# Swapping residues in a nanobody against a Sel1 repeat protein

The target is a Sel1 repeat family protein from Motiliproteus.

Target sequence: MRNAITSLWLGLVLALGSPLGFGQTPDSLSETDMALGYYKPLAEQGGAYAQLTIGEIYMEGAGVKQDLVEAYAWFAVASAQGVDEATAIMEHVYTKLDEAEREQARALAEQYIEHYSAP

Starting nanobody, numbered sequentially along the chain: EVQLAESGGGLVEPGGSLRLSCAASGRTISFFFMGWGRQAPGKQRELVATITSSGNIEYVDSVKGRFTISRDNAKNTVYLQMNSLKPEDTAVYYCNALYKDSSGTWTNSWGQGTQVTVSS

All structures and binding effects described here are computed, and none has been measured.

## Candidate 1

The binder's swaps are T to Y at position 50, E to V at 58 and K to N at 100. T50 rests on target Y39, and K100 forms a salt bridge with target E60. E58, in CDR2, touches target G47 and Y49 and hydrogen-bonds to the backbone of A48 and Y49.

Predicted affinity is much lower, so the starting design remains the current lead. No reliable binding arrangement emerges. Lost polar contacts or crowding by tyrosine could be responsible.

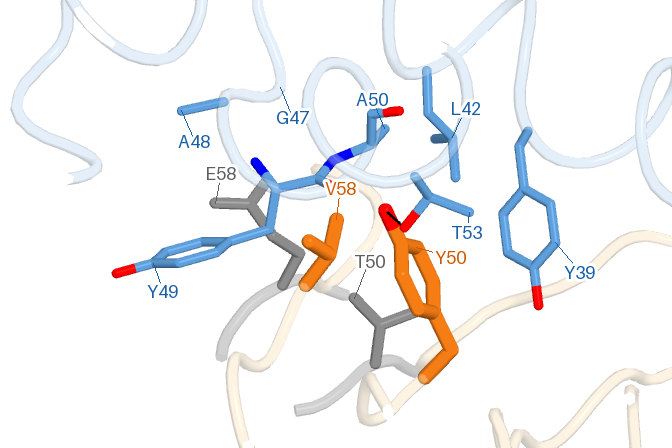
T to Y at 50 and E to V at 58 near target Y39 and Y49, with old side chains gray, new ones orange and target residues blue. The close-ups each come from a single predicted structure, whose polar contacts are dashed; the description keeps to bonds found in a majority of the models.

## Candidate 2

E to V at position 58 now comes with F to I at 33 and N to Y at 108. E58 holds the target backbone, F33 grazes target Y39, T53 and E56, and N108 touches target A35.

This candidate is expected to be a much weaker binder, and its placement is uncertain. Suspicion falls on the recurring valine, whose side chain cannot hydrogen-bond.

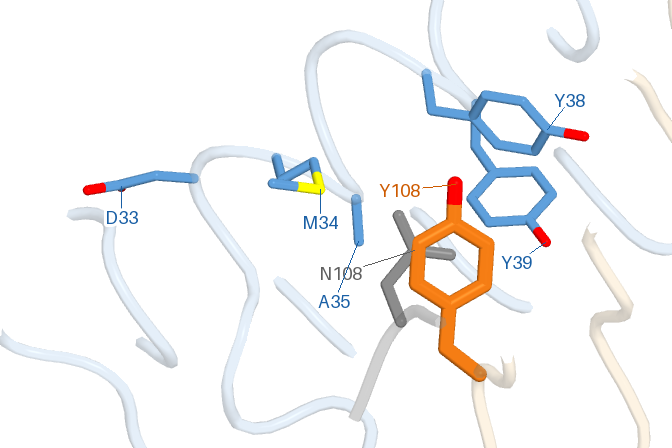
N to Y at 108 near target M34, A35 and Y38.

## Candidate 3

The only swap is N to L at position 108, a CDR3 site against target A35.

Predicted affinity is essentially unchanged, and the swap is not kept. Leucine still meets A35, but the binder shifts: its G37 and N96 gain hydrogen bonds to target Y38, while Y59 loses its bond to target Q45 and L98 leaves A35. These changes may cancel.

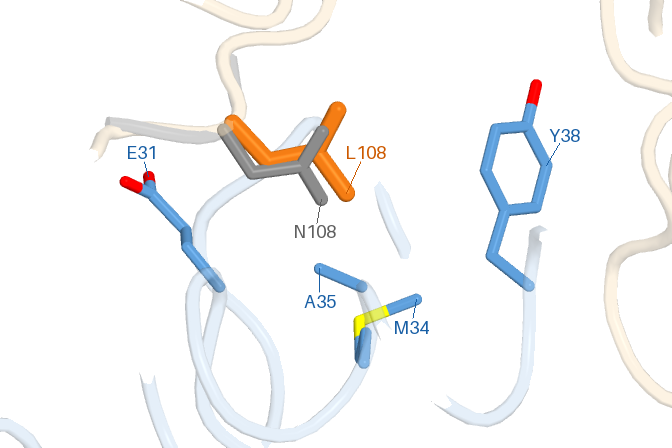
N to L at 108 near target A35 and Y38, with the old binder overlaid on the new pose.

## Candidate 4

This candidate combines F to A at position 33, N to E at 56 and L to V at 98. F33 skims the target, N56 touches and hydrogen-bonds to target Y49, and L98 lies against target A35 and Y39.

It is predicted to bind far more weakly. Its contacts cannot be assigned reliably, though the smaller side chains might leave a gap near Y39.

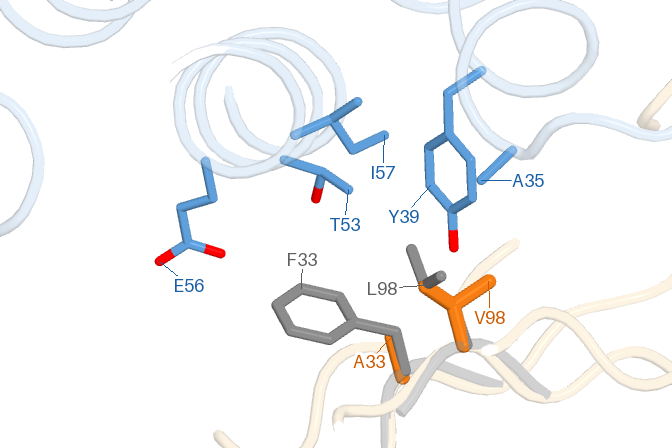
L to V at 98 and F to A at 33, overlaid on the earlier pose near target A35, Y39 and T53.

## Candidate 5

The swaps are E to N at position 58, Y to F at 59 and K to Y at 100. E58 bonds to the target backbone, Y59 uses its own backbone to bond to target Q45, and K100 pairs with target E60.

The combination is computed to be strongly unfavorable, with no dependable pose. Phenylalanine could still make a backbone bond, so the lost charged side chains seem likelier causes.

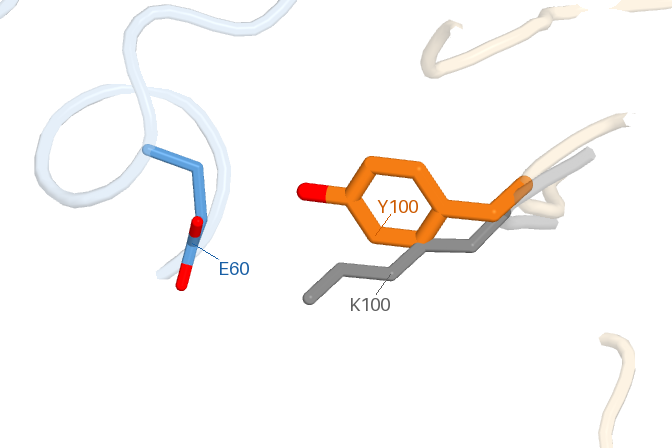
K to Y at 100, overlaid on the earlier pose beside target E60.

## Candidate 6

Next come F to Y at position 33, Y to T at 59 and N to E at 108. F33 makes only glancing contacts, Y59 bonds to target Q45, and N108 touches target A35.

Predicted affinity is lower. In a shifted pose, Y33 meets target T53 and hydrogen-bonds to E56, T59 merely grazes target L42, and E108 stays against A35. Losing the Q45 bond or placing a charge beside alanine may outweigh the new bond.

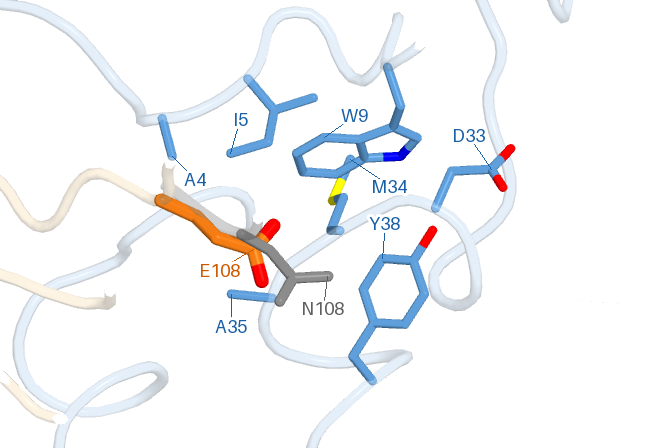
N to E at 108 near target D33, A35 and Y38.

## Candidate 7

S to R at position 54 replaces a CDR2 serine that has no lasting target contact.

The result is expected to be a weaker binder. Arginine only brushes target E85, and the pose moves. The long, charged side chain may disturb the fit while offering little in return.

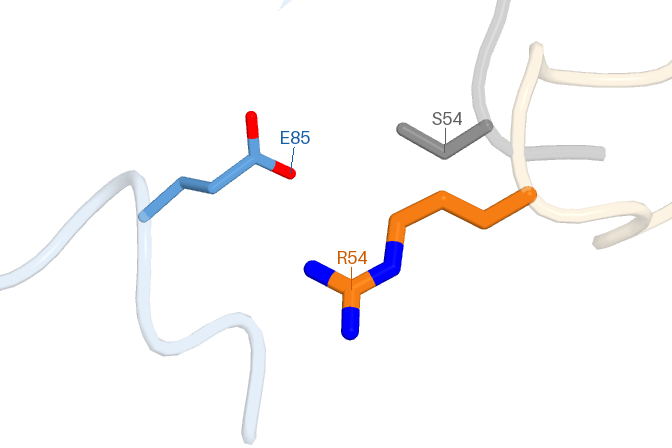
S to R at 54 beside target E85.

## Candidate 8

Here the swaps are T to N at position 50, E to Q at 58 and N to Y at 96. T50 rests on target Y39, which N96 grazes, and E58 holds the target backbone.

Predicted affinity is far lower, and the binder cannot be placed with confidence. Glutamine keeps glutamate's size, so the charge may matter, but the changes around Y39 could equally be responsible.

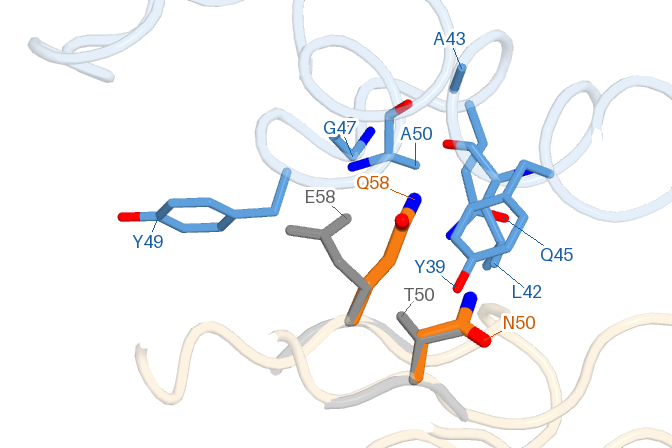
E to Q at 58 and T to N at 50, overlaid on the earlier pose near target Y39, G47 and Y49.

## Candidate 9

L to F at position 98 enlarges the CDR3 residue lying against target A35 and Y39.

This candidate is predicted to bind more tightly and becomes the current lead. Phenylalanine keeps A35 and trades Y39 for target I57 and A62. Its ring probably reaches nonpolar surface that leucine misses.

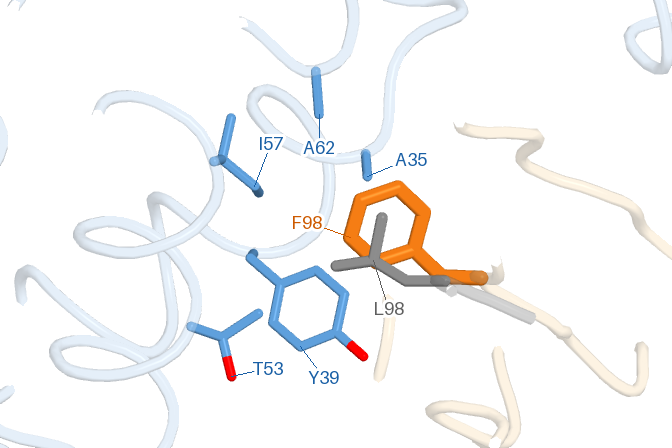
L to F at 98 among target A35, Y39, I57 and A62.

## Candidate 10

The new lead receives S to L at position 54, Y to H at 59 and T to I at 105. S54 now brushes target E85, Y59 bonds to target Q45, and T105 has no lasting partner.

The set is computed to be unfavorable. L54 and I105 engage no further, and H59 loses the Q45 bond, grazing target L42 instead. Binder V60 gains contact with L42 and binder D61 bonds to Q45, so the contacts offer no clear explanation.

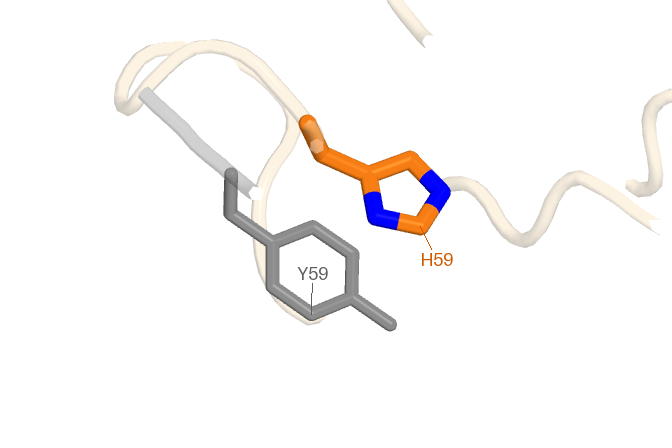
Y to H at 59, with no target residue close enough to draw.

## Candidate 11

K to R at position 100 alters the CDR3 partner of target E60.

Predicted affinity is lower. The salt bridge survives, but the binder shifts. Its E58 loses a bond that the current lead makes to the target A50 backbone, and its D61 replaces Y59 at target Q45. Accommodating the bulkier arginine may cost contacts elsewhere.

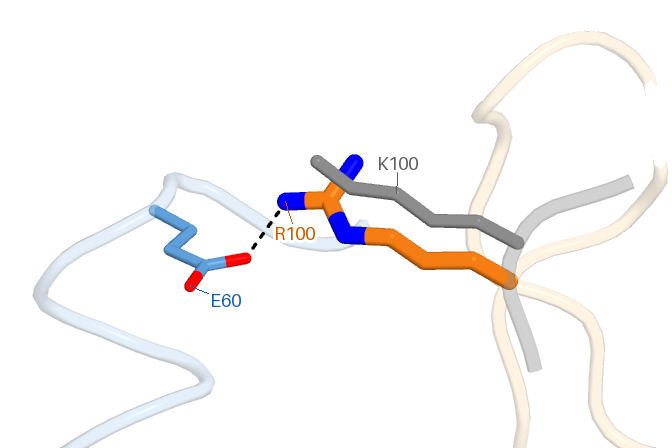
K to R at 100 beside target E60.

## Candidate 12

This candidate carries T to W at position 52, Y to E at 59 and T to L at 105. T52 lightly touches target Y49 and T53, Y59 bonds to target Q45, and T105 is unengaged.

Predicted affinity stays about level, and the current lead stands. W52 lies against target Y39, Y49 and A50 and hydrogen-bonds to T53, E59 keeps the Q45 bond, and L105 remains free. Binder T50 loses Y39, so tryptophan may partly be replacing existing contact.

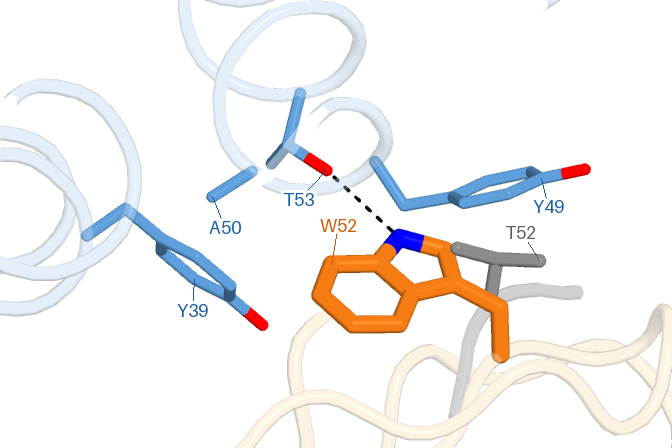
T to W at 52 among target Y39, Y49, A50 and T53.

## Candidate 13

N to S at position 56 shortens a CDR2 side chain resting on target Y49.

The candidate is predicted to bind much more weakly. Serine still touches Y49, binder D61 gains a bond to target Q45, and binder E58 loses its bond to target A50. Asparagine may help seat CDR2, though these modest changes do not fully explain so large an effect.

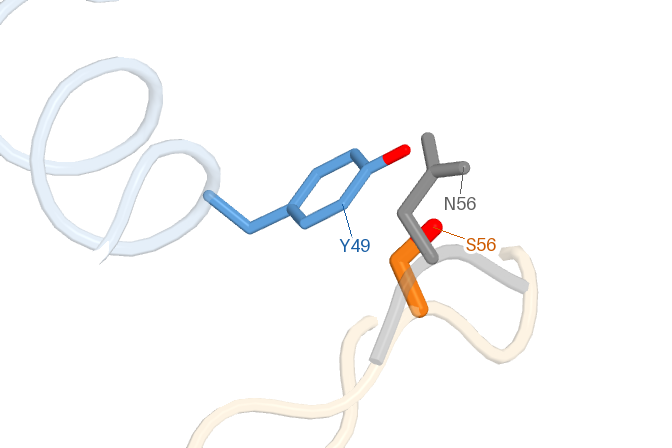
N to S at 56 beside target Y49.

## Candidate 14

CDR2 takes T to M at position 52, N to L at 56 and E to Y at 58. T52 grazes target Y49, N56 rests on it, and E58 bonds to the target backbone at Y49 and A50.

A far weaker binder is expected, and no trustworthy pose is found. Hydrophobic side chains probably substitute poorly for the polar ones around Y49.

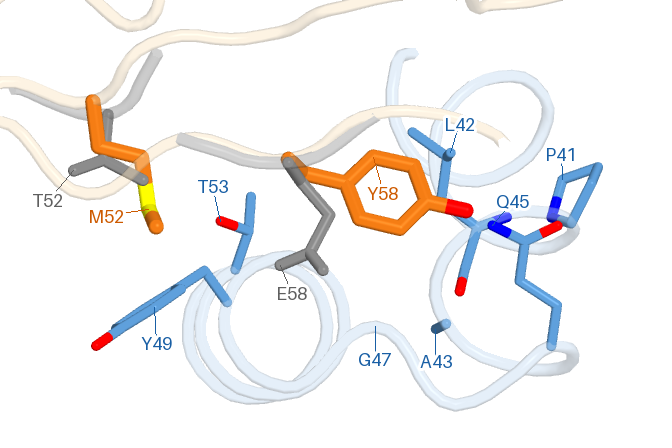
E to Y at 58 and T to M at 52, overlaid on the earlier pose near target G47, Y49 and T53.

## Candidate 15

The swaps are F to I at position 33, F back to L at 98 and T to I at 105. In the current lead, F33 touches target T53, F98 meets target A35, I57 and A62, and T105 has no stable contact.

Predicted affinity is higher, making this the current lead. I33, in CDR1, now lies against target Y39, L98 returns to A35 and Y39, and binder L47 regains target L42. I105 stays unengaged. Joint packing around Y39 is a plausible reason, although no swap is isolated.

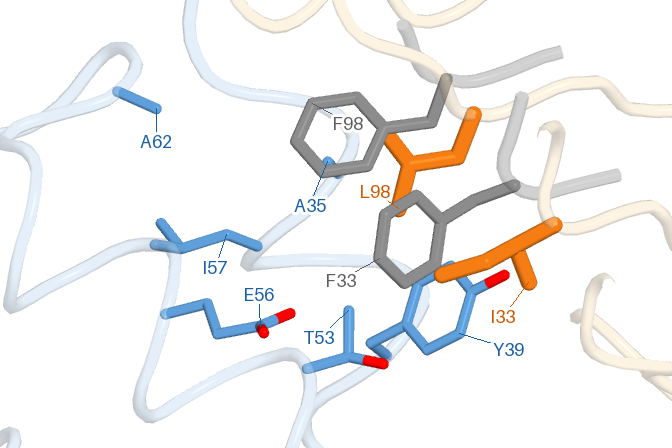
F to L at 98 and F to I at 33 near target A35, Y39 and T53.

## Candidate 16

That lead receives F to L at position 32, S to R at 54 and K to R at 100. Of the old residues, only K100 has a lasting partner, target E60.

These swaps are computed to be unfavorable. L32 remains free, R54 forms a salt bridge with target E85, and R100 keeps E60, but binder I33 loses target Y39. The added ion pair may not repay the lost packing.

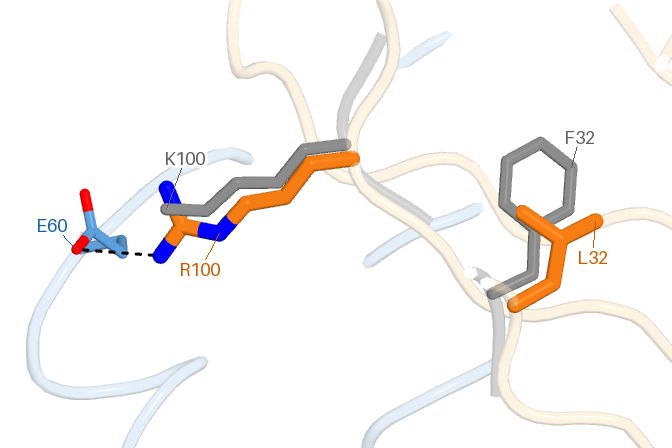
K to R at 100 and F to L at 32, shown with target E60.

## Candidate 17

F to L at position 32 and K to R at 100 now accompany N to L at 108. F32 is unengaged, K100 pairs with target E60, and N108 touches target A35.

This candidate is predicted to bind about as tightly as the current lead, which stays. R100 keeps the bridge and lies against E60, while L108 also reaches target Y38. Gains may be offset by losses, including binder R45's contact with Y38 and binder N56's bond to target Y49.

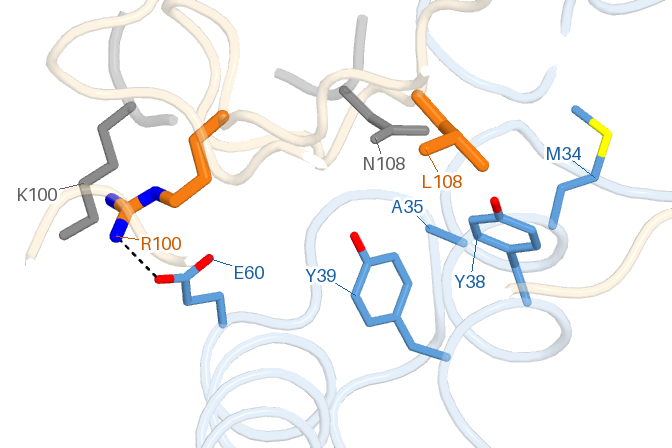
N to L at 108 and K to R at 100 near target A35, Y38 and E60.

## Candidate 18

The swaps are E to N at position 58, L to I at 98 and N to D at 108. E58 bonds to the target backbone at A48, Y49 and A50, L98 meets target A35 and Y39, and N108 touches A35.

Predicted affinity is much lower, with the binding arrangement unresolved. The shorter, neutral asparagine probably cannot reproduce glutamate's hold, though the other swaps may contribute.

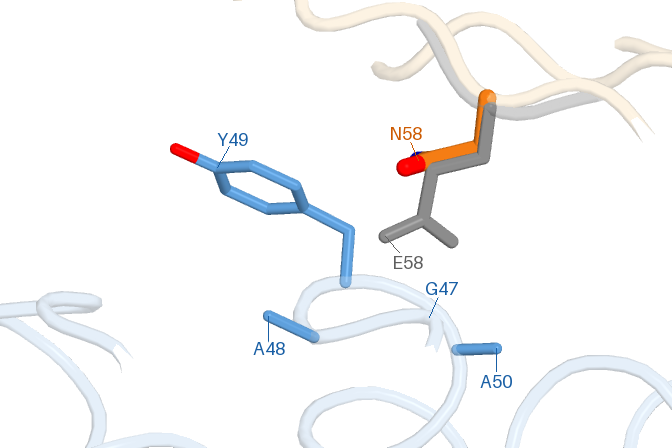
E to N at 58, overlaid on the earlier pose near target G47, A48, Y49 and A50.

## The resulting design

Candidate 15 is the best overall, with much higher predicted affinity than the start. Because position 98 has reverted, it differs only by F to I at position 33 and T to I at 105.

Final sequence: EVQLAESGGGLVEPGGSLRLSCAASGRTISFFIMGWGRQAPGKQRELVATITSSGNIEYVDSVKGRFTISRDNAKNTVYLQMNSLKPEDTAVYYCNALYKDSSGIWTNSWGQGTQVTVSS

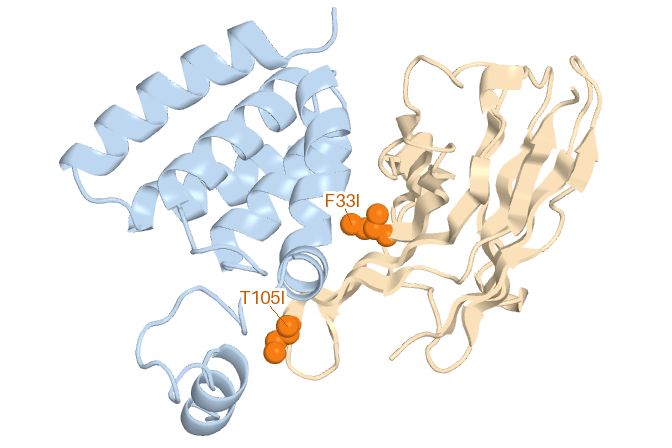
The final complex, with the target pale blue, the binder pale orange and side chains that differ from the start as orange spheres.

## What this target wants from a binder

The predictions favor hydrophobic packing against the target's helical A35, Y38, Y39 and L42. Binder I33, L47, T50 and L98 gather around Y39, while framework residues R45, L47, V60 and W110 cover Y38 and L42. Phenylalanine at 98 is favorable alongside F33, but the best design pairs leucine there with I33.

They also favor polar residues in CDR2. Glutamate at 58 suits the target backbone from A48 to A50, probably because a carboxylate accepts hydrogen bonds from exposed amides at the start of a helix. Every candidate replacing it has much lower predicted affinity, although each carries other swaps too. Asparagine at 56 is strongly preferred to serine beside target Y49. In CDR3, lysine at 100 is the safest partner for target E60.

The predictions argue against replacing E58, shortening N56 or putting arginine at 54. Extra contacts, such as those from tryptophan at 52 or leucine at 108, bring no predicted gain in candidates that give up existing ones.